Reading the interface of a minibinder for an archaeal NAC protein

The starting design is a 94-residue minibinder against the nascent polypeptide-associated complex (NAC) protein of an unclassified Candidatus Micrarchaeota archaeon.

Target sequence: MPGLGGMNPKQMEQMMRQMGINQTPVDATRVIVEKSDGSKLVVDPAQVVMIEMRGQKSLQVSGEFNEQAAGEKDEKQDDAALVAEQAGVSREKAEAALKKADGDIAEAIMLLENGH

Starting binder: METKKFKVGDYTVEIGEPIKVGNIIILQAKLNGKPKYMIAISEDSLKKLSEEELKATLYAQVLNFFKEIGDDEAFEVVDKMVEVMNELLQEVKQ

The binder's fifth strand pairs with a target strand, M38 and A40 making backbone hydrogen bonds to target V61 and L59. Its second helix lies against target M12, M16, I51 and M53, and its first helix meets target Q56. Every structure and outcome here is computed, and none has been checked by experiment.

Each variant is compared with the baseline, the best design up to that point. Residues belong to the binder unless marked as the target's.

Problem: Is K36A/F65Y predicted to make the binder stickier to the target?

Solution: Yes, stickier, and it becomes the baseline. F65 in the second helix only grazes target Q60, whereas Y65 rests against target S62, a polar neighbour that may suit its hydroxyl. Position 36 in the fifth strand stays peripheral, and V21 gains target V33. Neither replacement can be credited alone.

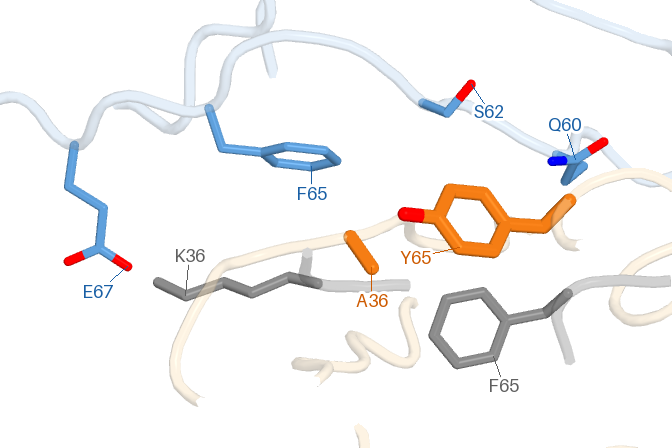
K36A/F65Y near target Q60, S62, F65 and E67, with old side chains gray, new ones orange and target residues blue. Throughout, dashed lines are the polar contacts of just the one model drawn; only those that persist from model to model count as bonds in the text.

Problem: Does I39R/K67V enhance modelled binding?

Solution: No, it reduces it greatly. I39 in the pairing strand only brushes target L59. R39 hydrogen-bonds to target S58, but Q61 loses its own bond to that serine and E68 loses its bond to target S62. V67 adds little. The long, charged arginine may disturb this polar network.

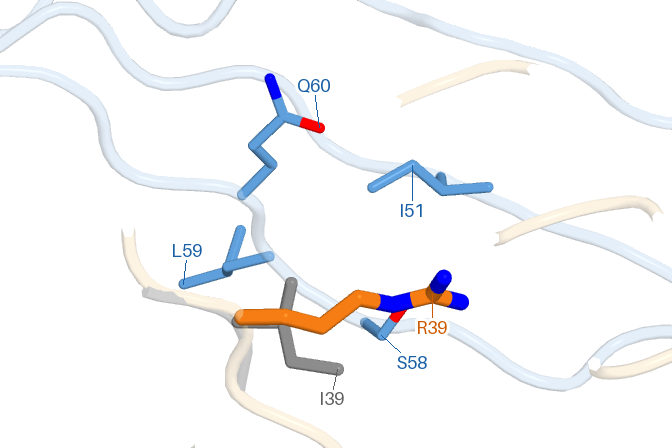
I39R with target I51, S58, L59 and Q60.

Problem: Does I26P/E53S strengthen predicted binding?

Solution: No, it gets far weaker, and the binder cannot be placed reliably. In the baseline, I26 covers target V33 and E53 forms a salt bridge with target R54. Proline tends to disrupt strands and serine has no charge, so either could be responsible.

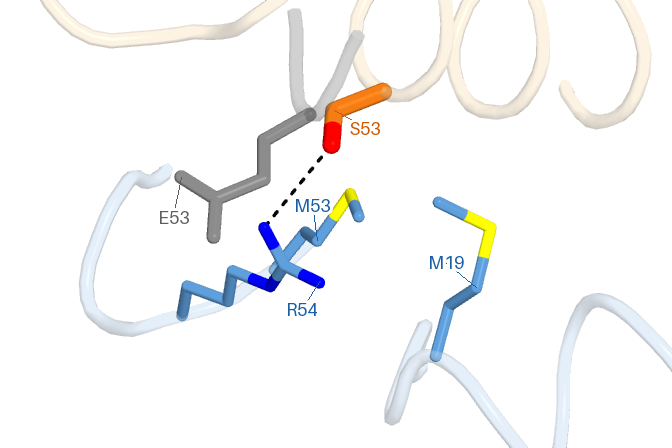
E53S with target M19, M53 and R54.

Problem: How does Q28F/A40G affect the modelled bound state?

Solution: It is strongly destabilised, leaving no trustworthy arrangement to inspect. Baseline Q28 lies against target L41, and A40 pairs with target L59. Flexible glycine may loosen the pairing strand, or phenylalanine may fit poorly.

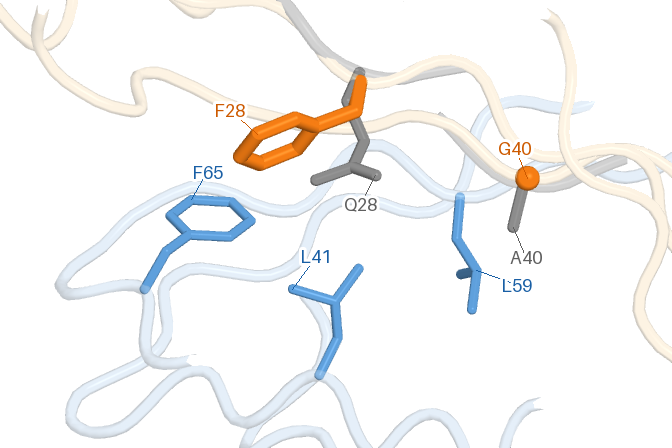
Q28F/A40G with target L41, L59 and F65.

Problem: Should I19L/D44Y/T57A make the binder stickier?

Solution: No, it is predicted to be less sticky. L19 settles against target K35, and Y44 stays as marginal as the aspartate. In the second helix, T57 touches target I51, which A57 hardly reaches, possibly leaving a hydrophobic patch underfilled.

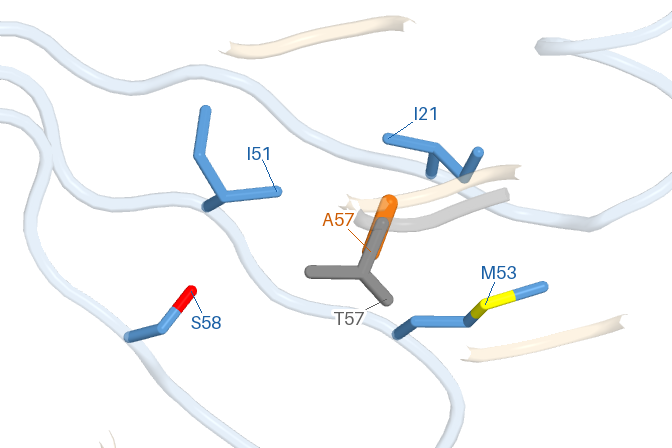
T57A with target I21, I51, M53 and S58.

Problem: Is Y37I/T57M/Q61S expected to enhance binding?

Solution: Yes, it enhances predicted binding and becomes the baseline. M57 extends beyond target I51 to target E52, M53 and K57. S61 keeps target Q60 but gives up target I51 and S58, while I37 loses the tyrosine's contact with target S62. Flexible methionine plausibly fills the patch, perhaps using room freed at 61.

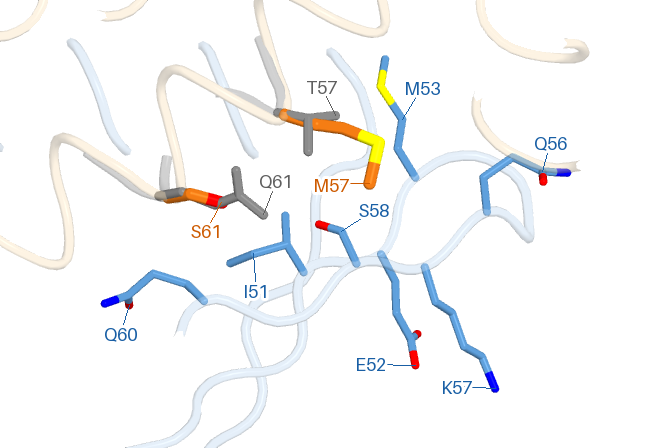
T57M/Q61S with target I51, E52, M53, Q56, K57, S58 and Q60.

Problem: Does S45D/F75L strengthen computed binding?

Solution: No, it stays about the same, so the baseline stands. In the first helix, D45 exchanges serine's hydrogen bond to target Q56 for one to the backbone of target K57. In the third, L75 meets target M7 instead of target G5 and P9. Both look like even trades.

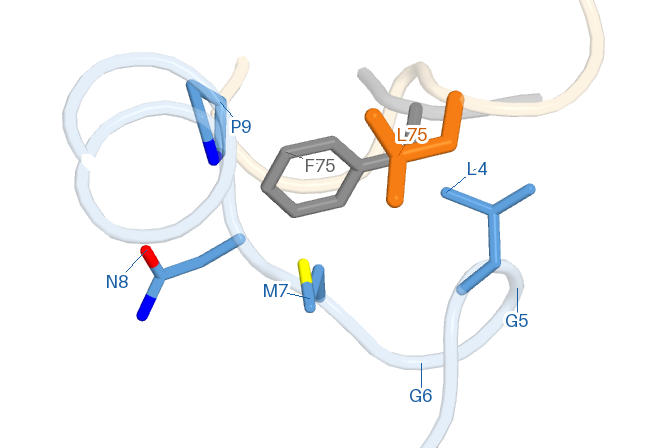
F75L with target residues L4 through P9.

Problem: What is the predicted impact of I37L/M38W on the bound state?

Solution: It is destabilised. W38 keeps methionine's contacts and adds target V31, L41 and V43, while L37 remains marginal. Q28 shifts from target L41 to target F65. The bulky ring may crowd the site, but the contacts alone do not explain the decline.

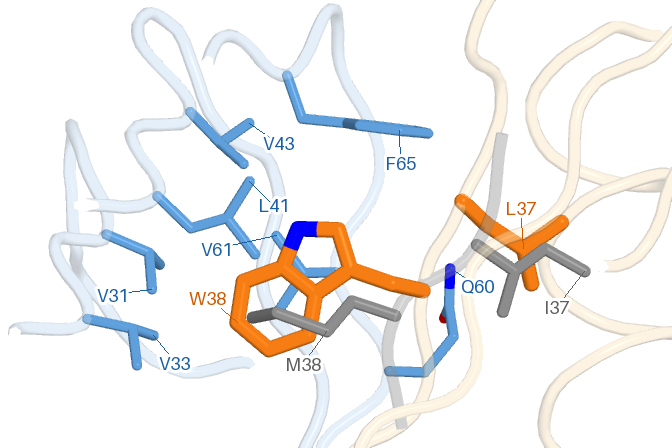
I37L/M38W with target V31, V33, L41, V43, Q60, V61 and F65.

Problem: Does M1S/L63F make the binder stickier in the model?

Solution: Yes, stickier, and both replacements are carried forward. L63 in the second helix reaches only target M12, whereas F63 spans target P9, M12 and M16. F75 also gains target M12. Position 1 stays off the interface, so the likely cause is the ring covering more of this hydrophobic target helix.

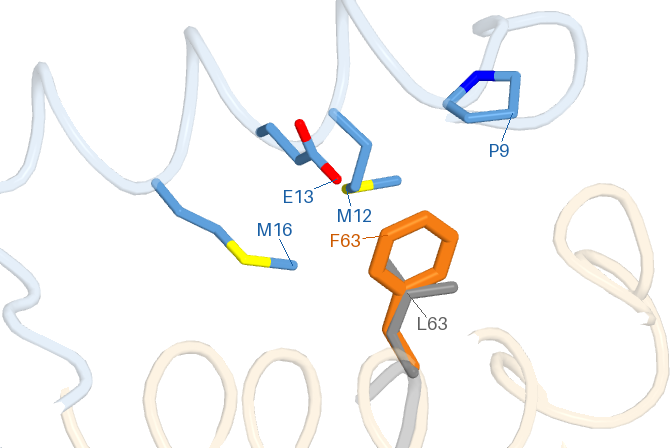
L63F with target P9, M12, E13 and M16.

Problem: Does V21K/E53D/F75A enhance predicted binding?

Solution: No, it reduces it. V21 in the third strand lies against target V33 and K35, but K21 offers only a hydrogen bond to the backbone of target E34. A75 touches just target G5, abandoning target M7, N8, P9 and M12. Since D53 keeps the salt bridge, lost hydrophobic cover is the likelier cause.

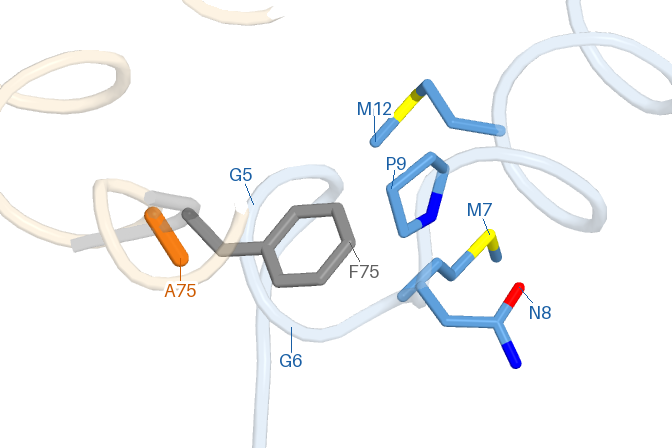
F75A with target G5, G6, M7, N8, P9 and M12.

Problem: Is M38A/I39N expected to strengthen binding?

Solution: No, predicted binding gets much weaker. A38 retains the backbone pairing and touches target F65, but loses methionine's side-chain contacts with target V33 and V61, probably leaving a hollow. N39, like the isoleucine, hardly meets the target.

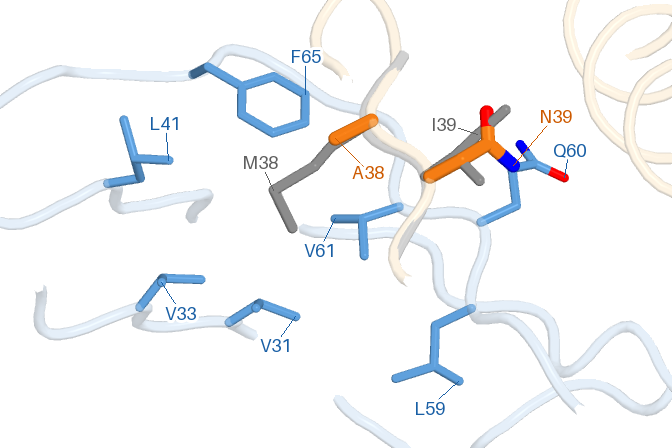
M38A/I39N with target V31, V33, L41, L59, Q60, V61 and F65.

Problem: How would you characterise the impact of K48L/F75L on the modelled bound state?

Solution: It is essentially unaltered, and the baseline stays. L48 leans on target Q56 as lysine does, suggesting that charge is dispensable there. L75 keeps target N8 and P9, apparently enough cover despite losing target M7 and M12.

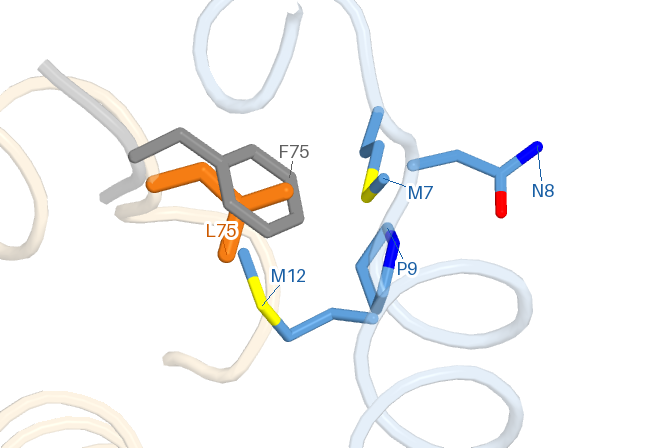
F75L with target M7, N8, P9 and M12.

Problem: Is P35D/S45D predicted to make the binder stickier?

Solution: No, about equally sticky, so it is not kept. D35, in the fifth strand, preserves proline's contact with target F65. D45 again swaps its hydrogen bond from target Q56 to the backbone of target K57. Both sites seem to tolerate an acid.

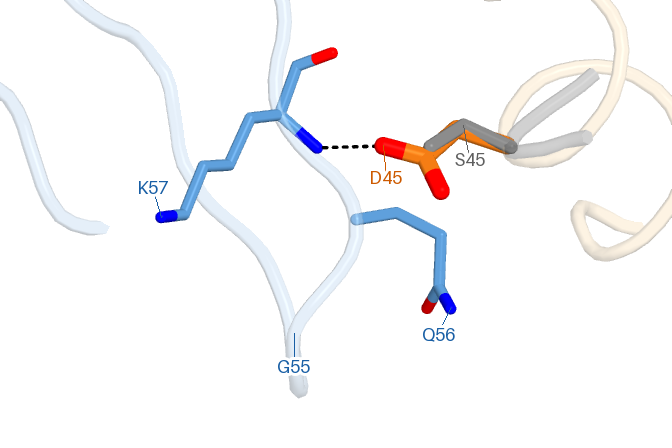
S45D with target G55, Q56 and K57.

Problem: Does Q28W/K48S/Y59G enhance computed binding?

Solution: No, it reduces it sharply. W28 loses glutamine's contact with target L41, and G59 loses tyrosine's with target M16. S48 stays against target Q56 and adds a backbone hydrogen bond with target R54. Glycine may also weaken the second helix, though the causes cannot be separated.

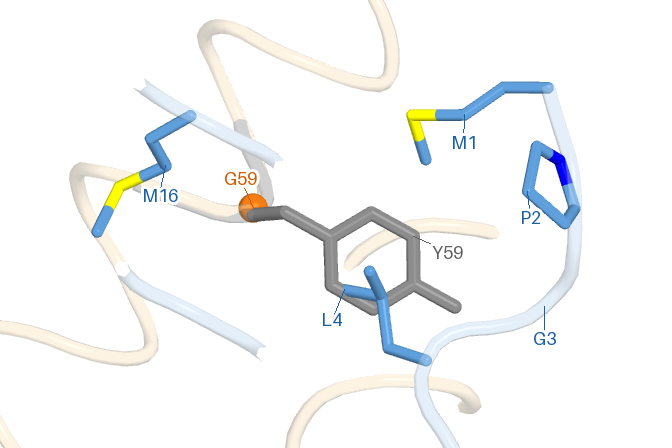
Y59G with target M1, P2, G3, L4 and M16.

Problem: Does M38A/E76K strengthen modelled binding?

Solution: No, it gets far weaker. Position 76 makes no lasting target contact with either charge, while A38 again gives up side-chain contact with target V33 and V61. Two large losses sharing M38A point strongly to the missing methionine.

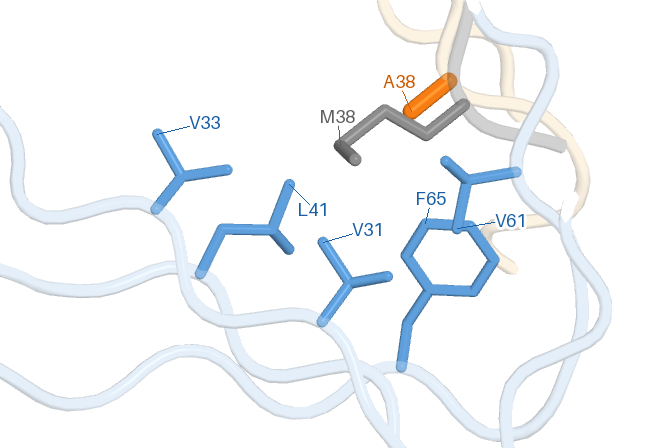
M38A with target V31, V33, L41, V61 and F65.

Problem: What does A56G/S61G/K67S do to the predicted bound state?

Solution: It leaves it about the same and is not adopted. All three lie in the second helix. G56 remains marginal, G61 draws back from target Q60, and S67 loses lysine's salt bridge with target E13. These contacts appear to contribute little.

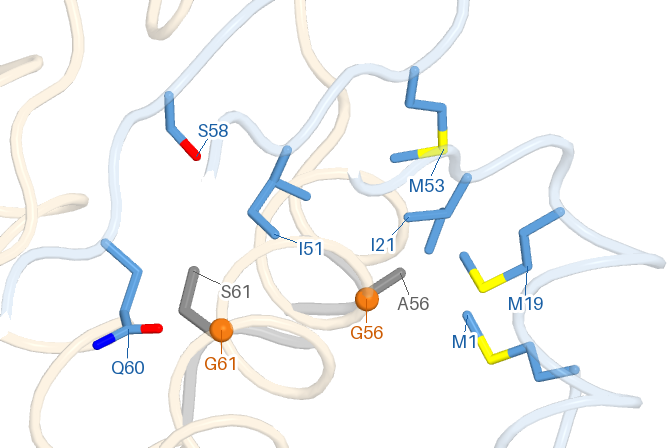
A56G/S61G with target M1, M19, I21, I51, M53, S58 and Q60.

Problem: Should A40L/A56L make the binder stickier?

Solution: No, it is predicted to be about equally sticky, and the baseline holds. L40 keeps its backbone bond to target L59 and adds side-chain contact. L56 presses against target M1, M19 and M53, which alanine only skims. The contacts do not explain why this brings no gain.

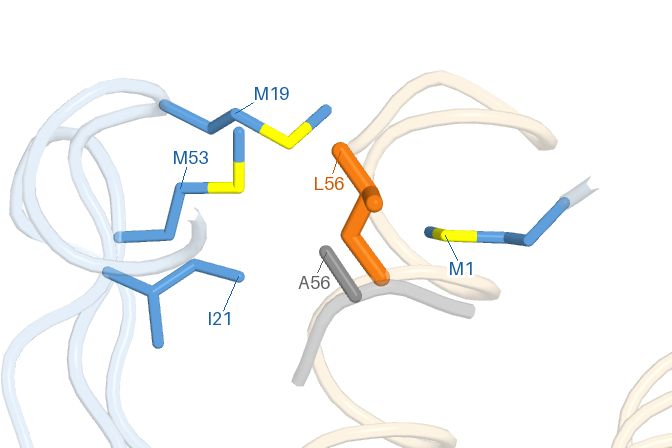
A56L with target M1, M19, I21 and M53.

Problem: Is I26E/I37M/I41S expected to enhance binding?

Solution: No, it reduces predicted binding. M37 gains firmer contact with target Q60, and S41 keeps target S58 while bonding to the backbone of target K57. However, E26 in the fourth strand loses isoleucine's hold on target V33. A charge beside that hydrophobic surface is a plausible cost.

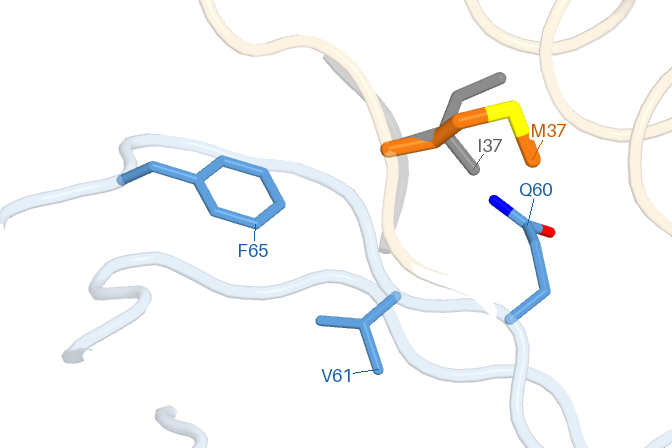
I37M with target Q60, V61 and F65.

Problem: Does S45D/A56L strengthen predicted binding?

Solution: No, it stays about the same, and the baseline is retained. D45 repeats its hydrogen-bond swap, and L56 lies against target M1, M19, I21 and M53, while F75 loses target M7. Extra bulk at 56 again seems tolerated but unrewarded.

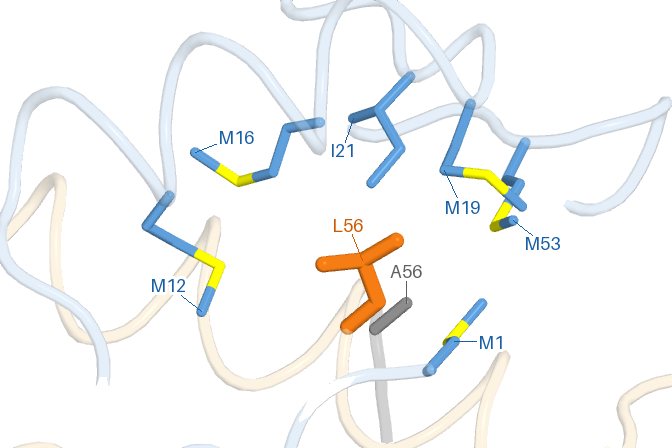
A56L with target M1, M12, M16, M19, I21 and M53.

The best design overall carries M1S/K36A/Y37I/T57M/Q61S/L63F/F65Y. It is predicted to bind far better than the start, with a confidently modelled interface.

Final binder: SETKKFKVGDYTVEIGEPIKVGNIIILQAKLNGKPAIMIAISEDSLKKLSEEELKAMLYASVFNYFKEIGDDEAFEVVDKMVEVMNELLQEVKQ

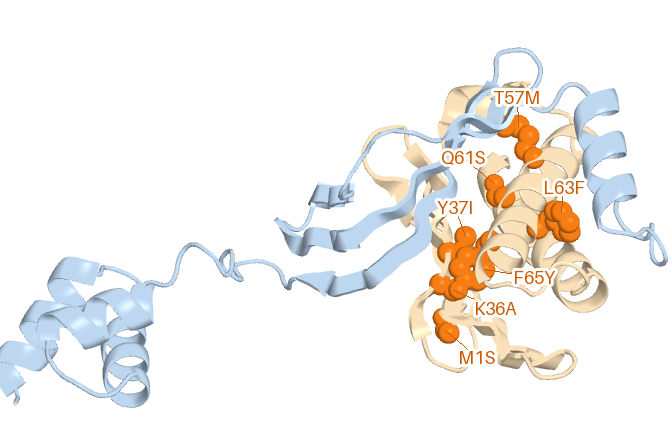
The whole final complex, with the target pale blue, the binder pale orange and side chains that differ from the start as orange spheres.

For this target, the predictions favor a strand paired through positions 38 and 40 with target V61 and L59, and hydrophobic cover on the neighbouring sheet. The clearest preference is methionine at 38, as variants with either alanine or tryptophan fare worse. V21 and I26 help cover target V33.

Along the helices, they favor methionine at 57 against target I51 and M53, aromatic rings at 59 and 63 against the target's methionine-bearing helix, tyrosine at 65, and phenylalanine or leucine at 75. An acid at 53 pairs with target R54, and a small residue suffices at 61. Positions 35, 45, 48 and 56 look permissive.

The predictions disfavor variants with charges at 21 or 26, proline at 26, large rings at 28, polar residues at 39, glycine at 40 or 59, serine at 53, or alanine at 57 or 75. Because these replacements come in combinations, each warning is an inference.